# Nanobody mutations against a Dehalobacter DUF2922 domain-containing protein

The target was a DUF2922 domain-containing protein from Dehalobacter.

Target sequence: MANTRYVRLTFATTGGKTFGINVPDPIEGLTKAQCEAVMDTVIERNIFLTSSGELQLMRDVKVYDNNVEDLYDPPEG

Starting nanobody, numbered sequentially rather than by an antibody scheme: QVQLQESGGGLVQAGGSLRLSCAAAGRTDSLKVMGWFRQAPGKEREFVGTMNLKYGRTYYADSVKGRFIISRDNAKNTVYLQMNSLKPEDTAVYYCAASWSYSVLEDHYNYWGQGTQVTVSS

Predicted starting complex, target first:
Amino acid sequence: MANTRYVRLTFATTGGKTFGINVPDPIEGLTKAQCEAVMDTVIERNIFLTSSGELQLMRDVKVYDNNVEDLYDPPEG
Amino acid sequence: QVQLQESGGGLVQAGGSLRLSCAAAGRTDSLKVMGWFRQAPGKEREFVGTMNLKYGRTYYADSVKGRFIISRDNAKNTVYLQMNSLKPEDTAVYYCAASWSYSVLEDHYNYWGQGTQVTVSS
């Protein structure tokens, strides 16, 4: 297990739930504003369909820089 | 510039209904959402609900879901908040707000109205 650095983009869905996308290995210098612009584009183009509907609104964006010992990482979806 | 003007606040008994209006003026074609926040005395302002203006879809806070309905009149750049089954805890100043981003996050809202008082008596 090593440093895990990713950005989590969290959306509200039309079914009233949330949906998160983890983006691994974000580029150096990535800003919150750049993430938000991507999220706006994803919503504008309506290109994702989840089990709870379409992505409708951004709810959160966070950068995780996690230095945790972990013998097993579950597969990302 | 965008200007937002709320109207329709007032005093209503618990269990009653009230409809708020928010008229948008100015350069409104760049707005992605229009919605509502509220602030009760001594509390932080909280999200109530918003409309994704591209698709006309609405999203609500859990505390109001099923009781509040957001709608719009496209011809007049006006968004409404129909508040049904009102409770004393709904008492607050209600703010219309609008954003260039598809977001529920308060700090993403670029334009705000002056607020309108809603008081629900028991």

All structures and binding outcomes here were computed, and none was measured.

## The CDR3 flank and CDR2

The first step changed Leu105 to Tyr and His108 to Ser, and the variant was expected to bind more weakly than the baseline, the best design so far. Leu105 had rested against target Arg59, while His108 had hydrogen-bonded to target Glu36 and touched target Met58. Serine may have been too short to replace histidine, but no reliable pose emerged to show this.

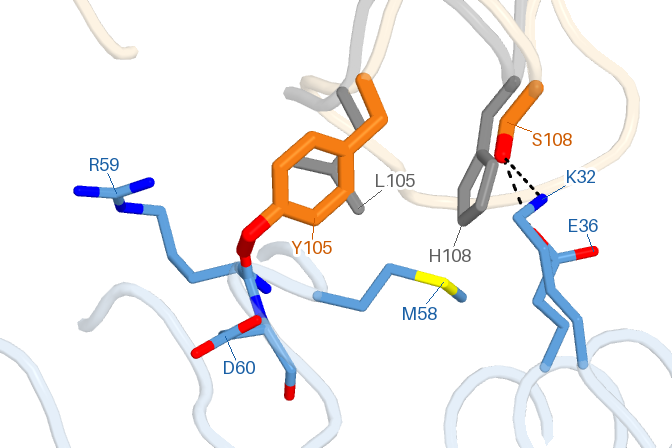
Leu105 to Tyr and His108 to Ser near target Glu36, Met58 and Arg59, with old side chains gray, new ones orange and target residues blue. Each close-up shows one of several predicted models, with close polar atoms joined by dashes; the text follows the consensus of the predictions, so the two can differ.

With Tyr55 changed to Glu, Arg57 to Asn and Ser103 to Gly, the nanobody was predicted to bind less strongly. Its placement was uncertain. The mutations removed Arg57's salt bridge to target Glu54 and added an acid where Tyr55 had bonded to the backbone of target Glu44, plausibly a poor exchange on an acidic surface.

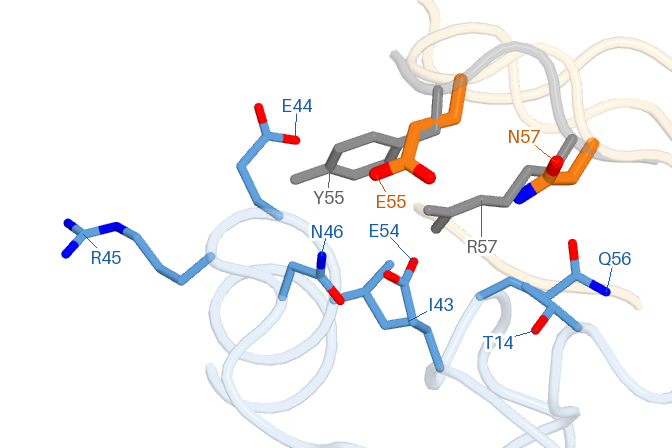
Tyr55 to Glu and Arg57 to Asn near target Glu44, Asn46 and Glu54.

Upon mutation of Tyr55 to Arg, Arg57 to Tyr and Ser101 to Leu, the modelled complex formed more readily. Arg55, a versatile hydrogen-bond donor, reached the backbone of target Ile43 as well as Glu44. Tyr57 replaced the salt bridge to target Glu54 with a hydrogen bond and lay against target Thr14 and Gln56. Leu101 traded serine's hydrogen bond to target Asp40 for packing, and binder Lys32 gained a salt bridge to that acid. The three mutations entered the baseline together.

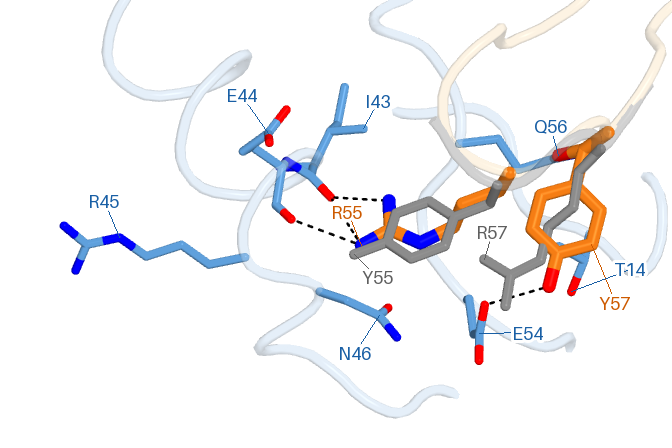
Tyr55 to Arg and Arg57 to Tyr near target Ile43, Glu44, Glu54 and Gln56.

## Contacts along the target's helix and strand

Following Leu101 to Phe and Tyr102 to Arg in CDR3, predicted binding was impaired. Tyr102 had fitted against target Asp40, Ile43, Glu44 and Leu57, hydrogen-bonding to both acids. Arg102 formed salt bridges with them instead, and Phe101 extended to target Glu36 and Met58. However, binder Asn52 and Arg55 lost bonds to the target backbone, suggesting that the new contacts came at CDR2's expense.

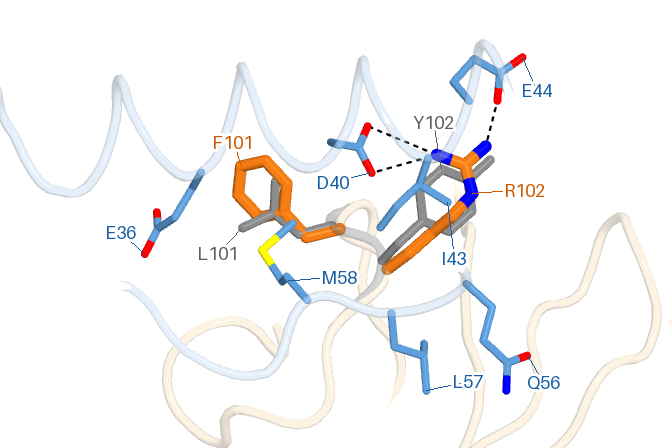
Leu101 to Phe and Tyr102 to Arg near target Asp40, Glu44 and Met58.

The next step changed Val33 to Ala in CDR1 and Leu105 to Ile, and this variant was expected to bind more tightly. Local contacts offered little explanation: residue 33 still only grazed target Leu57, and residue 105 still met target Arg59. Elsewhere, binder Tyr57, Thr58 and Tyr59 gained contacts with target Glu54, Gln56 and Gly16, respectively, perhaps through a small shift in seating. Both mutations were kept.

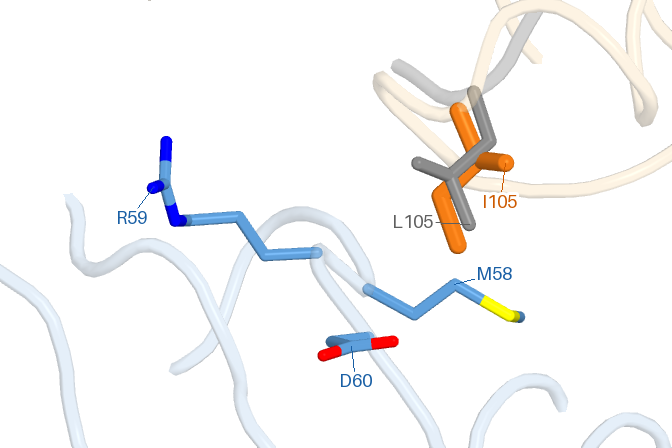
Leu105 to Ile beside target Met58, Arg59 and Asp60.

When Lys32 was changed to Ala and Tyr57 back to Arg, the nanobody was predicted to bind far less strongly. No dependable pose was found. Alanine could not maintain the salt bridge to target Asp40, and the ring lying against target Thr14, Glu54 and Gln56 was gone. Either loss could have contributed.

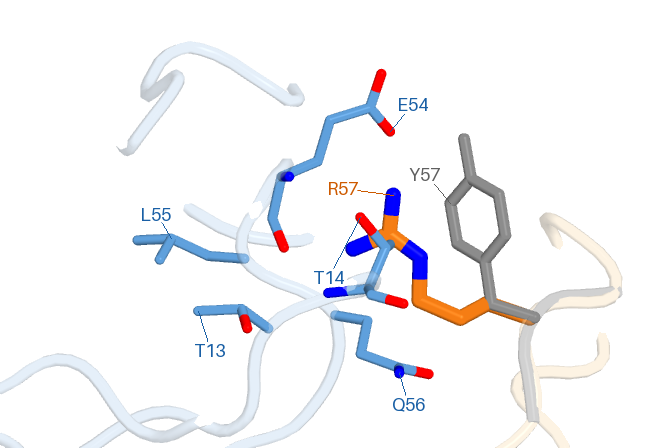
Tyr57 to Arg near target Thr14, Glu54 and Gln56, with the variant overlaid on the earlier design's pose.

Upon mutation of Arg55 to Asp and Thr58 to Ser, the computed complex formed less readily. Asp55 bonded to target Gln56 but gave up arginine's backbone bonds and sat near the like charge of target Glu54. Ser58 made no lasting contact, and binder Lys54 lost its salt bridge to target Glu44. Repulsion may have unsettled the loop.

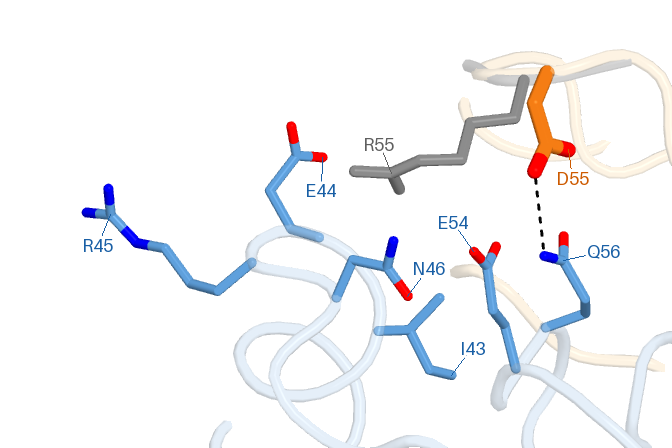
Arg55 to Asp near target Glu44, Glu54 and Gln56.

Following Arg55 to Lys, Tyr102 to Leu and Ser103 to Gly, predicted binding was severely impaired. Without a trustworthy pose, the cause remained open. Lysine kept the charge but offered fewer hydrogen-bond donors, leucine lacked the hydroxyl for target Glu44, and glycine had no side chain to set against target Met58.

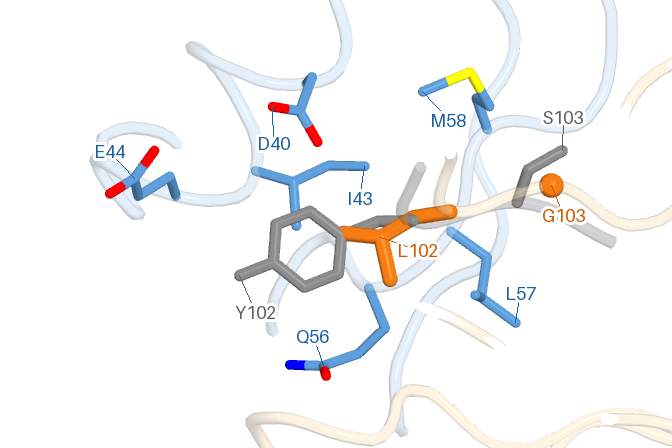
Tyr102 to Leu and Ser103 to Gly near target Glu44, Leu57 and Met58.

## CDR3 beside target Leu57, Met58 and Arg59

A variant combining Ser103 to Gly, Val104 to Ile and Ile105 to Leu was expected to bind more weakly. Ile104 preserved valine's contacts, including the backbone hydrogen bond with target Met58. Gly103, however, only brushed that methionine, and Leu105 scarcely reached target Arg59. Looser packing on either side of residue 104 was a plausible cause.

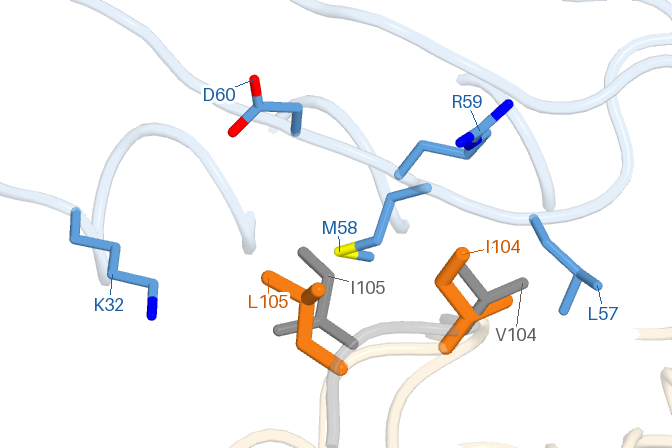
Val104 to Ile and Ile105 to Leu beside target Leu57, Met58 and Arg59.

With Tyr102 changed to Asp and Ile105 to Pro, the nanobody was predicted to bind much less strongly. Proline maintained the contact with target Arg59. Asp102 retained the backbone bond to target Met58 but lost the hydrogen bonds to target Asp40 and Glu44 and brought its negative charge close to Asp40, making it the likelier culprit.

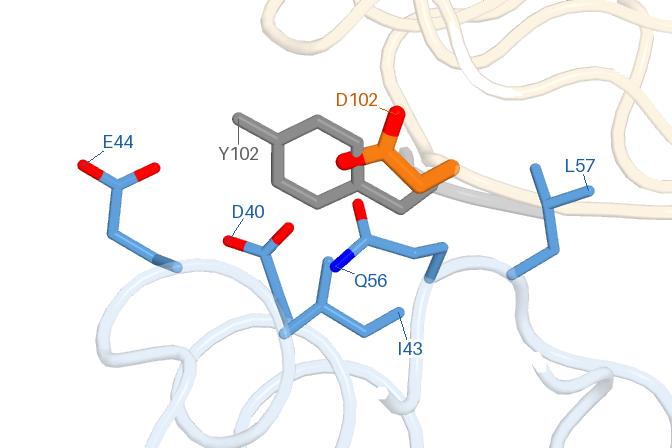
Tyr102 to Asp near target Asp40, Ile43 and Glu44.

Upon mutation of Val104 to Ile and Ile105 to Val, the modelled complex formed about as readily as before. Both positions kept their contacts along target Leu57, Met58 and Arg59, as suited an exchange of similar branched side chains. The baseline stayed unchanged.

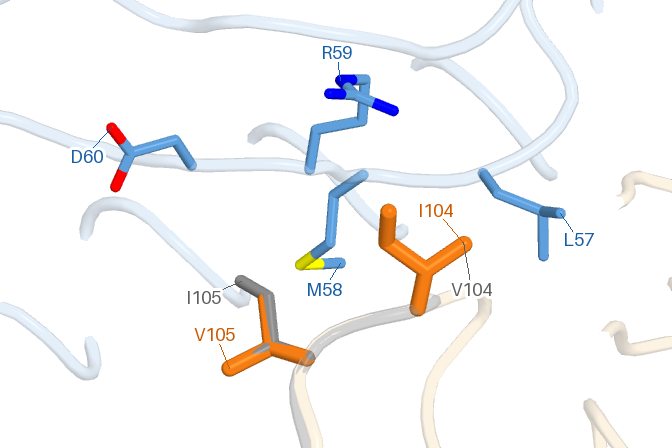
Val104 to Ile and Ile105 to Val beside target Leu57, Met58 and Arg59.

Following Arg55 to Lys, Thr58 to Ile and Tyr102 to Trp, predicted binding fell sharply. The variant could not be placed with confidence. Tryptophan might have fitted poorly against target Ile43 and Leu57, but the CDR2 mutations could also have disturbed the bonds to target Ile43, Glu44 and Gln56.

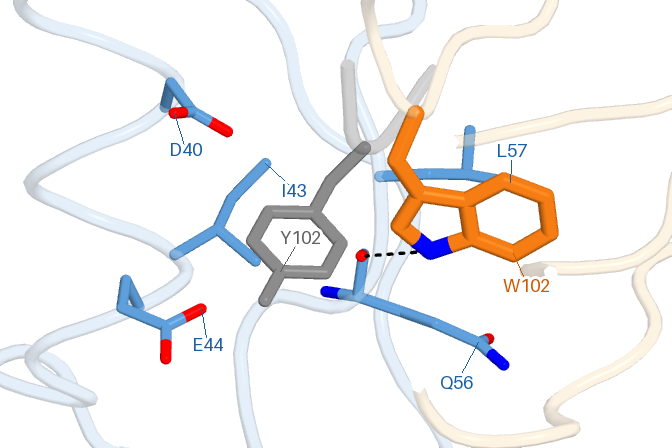
Tyr102 to Trp near target Ile43, Glu44 and Leu57.

The variant with Val104 changed to Leu and Ile105 to Pro was expected to bind more tightly. Both residues kept their predecessors' partners, while binder Leu101 gained contact with target Met58 and binder Tyr59 lost contact with target Gly16. These small differences did not clearly explain the gain. Leucine may have fitted target Leu57 better, or proline may have stiffened the loop. The pair joined the baseline.

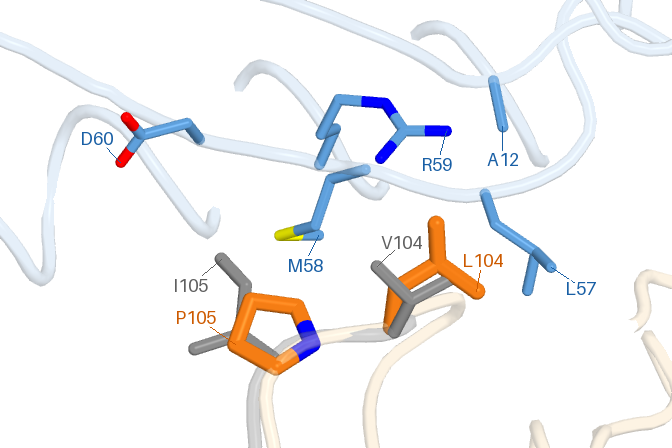
Val104 to Leu and Ile105 to Pro beside target Leu57, Met58 and Arg59.

When Leu104 was changed to Asp and Pro105 back to Ile, the nanobody was predicted to bind far less strongly. Asp104 gained a salt bridge with target Arg59 but no longer touched target Leu57. Because Ile105 had served in an earlier baseline, the result suggested that an ion pair was a poor substitute for hydrophobic contact at 104.

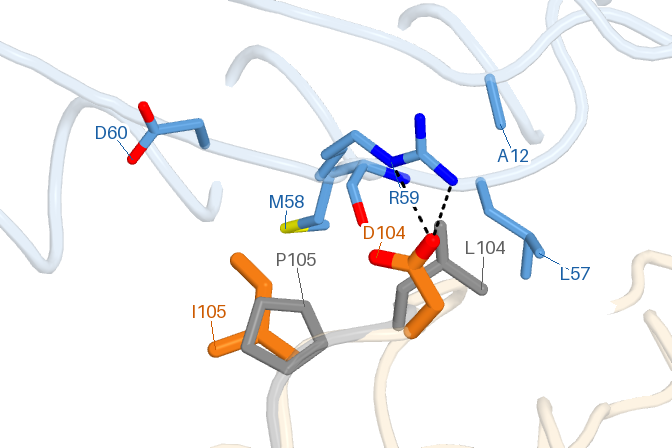
Leu104 to Asp and Pro105 to Ile beside target Leu57 and Arg59.

## The acidic helix and its neighbouring strand

Upon mutation of Arg55 to Phe and Tyr102 to Phe, the computed complex formed less readily. Phe55 lay against target Asn46 and Gln56 but could not supply arginine's bonds to the target backbone. Phe102 preserved tyrosine's packing and backbone bonds yet lost the hydrogen bond to target Glu44. Packing alone appeared insufficient at one or both positions.

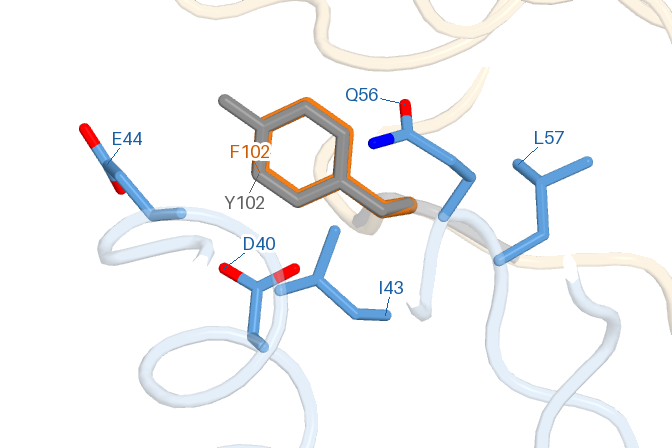
Tyr102 to Phe near target Asp40, Ile43, Glu44 and Leu57.

Following Lys32 to Ala, Thr50 to Asp and Ser103 to Arg, predicted binding was greatly impaired. No convincing pose remained. The step removed the salt bridge to target Asp40 and put charges at positions that had touched the nonpolar target residues Leu57 and Met58, any of which might have been costly.

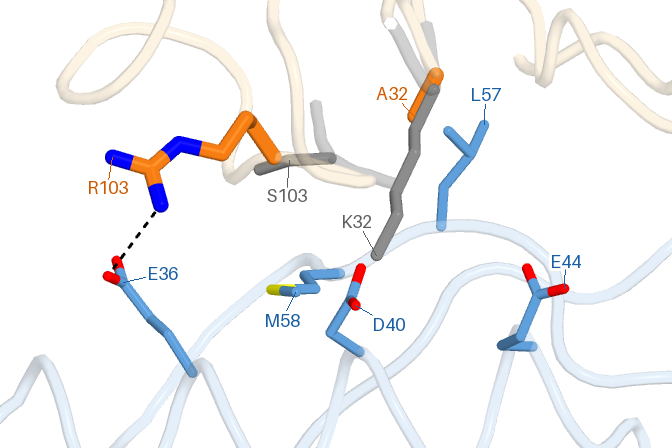
Lys32 to Ala and Ser103 to Arg near target Asp40, Leu57 and Met58.

A variant carrying Leu101 to Arg and Ser103 to Arg was expected to bind much more weakly. Both arginines found salt bridges, Arg101 with target Asp40 and Arg103 with target Glu36. Meanwhile, binder His108 lost its hold on target Glu36 and Met58. The long side chains apparently displaced an existing partner, so matching the helix's charge was not enough.

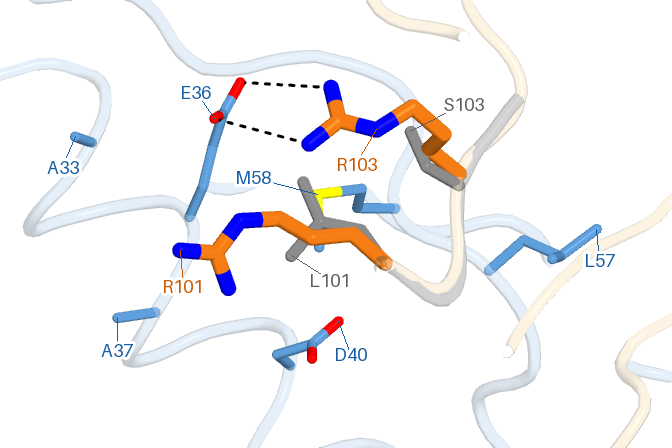
Leu101 to Arg and Ser103 to Arg near target Glu36, Asp40 and Met58.

With Thr58 changed to Glu and Leu104 to Ser, the nanobody was predicted to bind far less strongly. Ser104 made only glancing contact with target Leu57, Met58 and Arg59, losing the backbone bond. Glu58 lost threonine's bond to target Gln56, and binder Tyr57 parted from target Glu54. Both loops seemed to have loosened their grip.

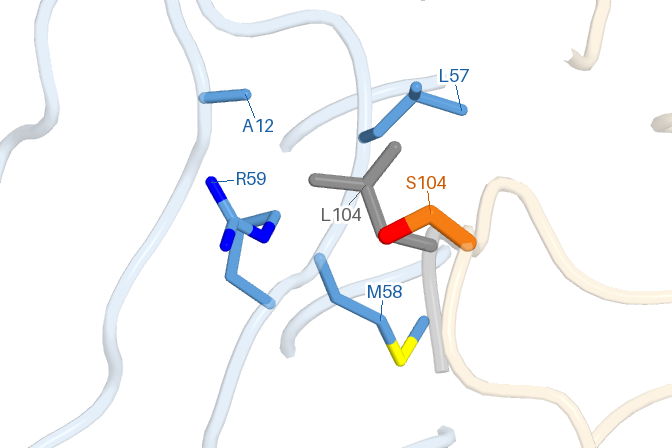
Leu104 to Ser beside target Leu57, Met58 and Arg59.

Upon mutation of Tyr102 to Arg and Leu104 to Phe, the modelled complex formed much less readily. Its geometry was unresolved. Both original residues had touched target Leu57 and paired with the backbone of target Met58, so reshaping them together may have disrupted that anchor.

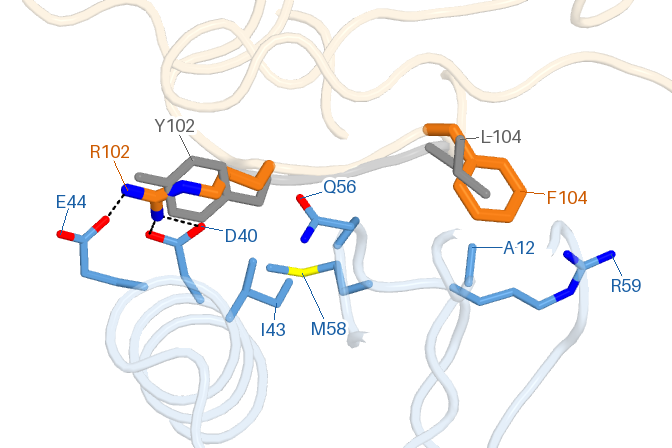
Tyr102 to Arg and Leu104 to Phe near target Asp40, Glu44, Met58 and Arg59.

## What the target favors

The best design carried Ala33, Arg55, Tyr57, Leu101, Leu104 and Pro105. It was predicted to bind far better than the starting nanobody, with a confidently modelled interface.

Final sequence: QVQLQESGGGLVQAGGSLRLSCAAAGRTDSLKAMGWFRQAPGKEREFVGTMNLKRGYTYYADSVKGRFIISRDNAKNTVYLQMNSLKPEDTAVYYCAASWLYSLPEDHYNYWGQGTQVTVSS

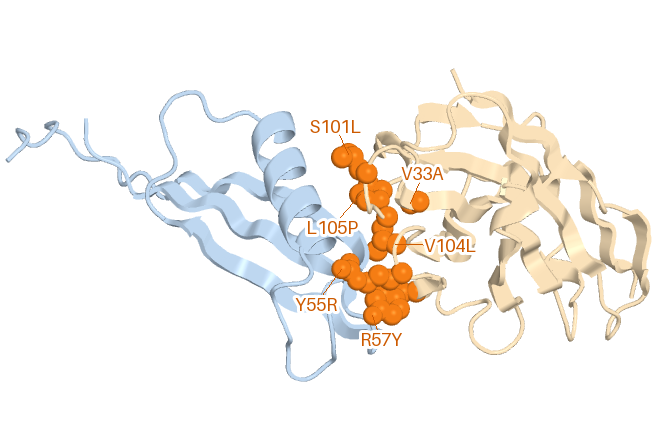
The final complex, with the target pale blue, the binder pale orange and side chains that differ from the start as orange spheres.

Since mutations always came in groups, individual preferences remained inferences. The predictions favored a CDR3 anchored by backbone bonds from residues 102 and 104 to target Met58. Position 102 suited tyrosine, which combined packing against target Ile43 and Leu57 with a hydrogen bond to target Glu44. Position 104 suited an aliphatic side chain against target Leu57, best as leucine alongside Pro105. Leu101, a compact Ser103 and His108 surrounded target Met58.

Around this core, the models favored binder Lys32 and Lys54 opposite target Asp40 and Glu44, Arg55 donating hydrogen bonds to the helix backbone, Tyr57 against target Glu54, and Thr58 beside target Gln56. They disfavored variants with acids at binder positions 55, 102 or 104, glycine at 103, or arginine at 101 to 103, where new salt bridges did not make up for the contacts they appeared to displace.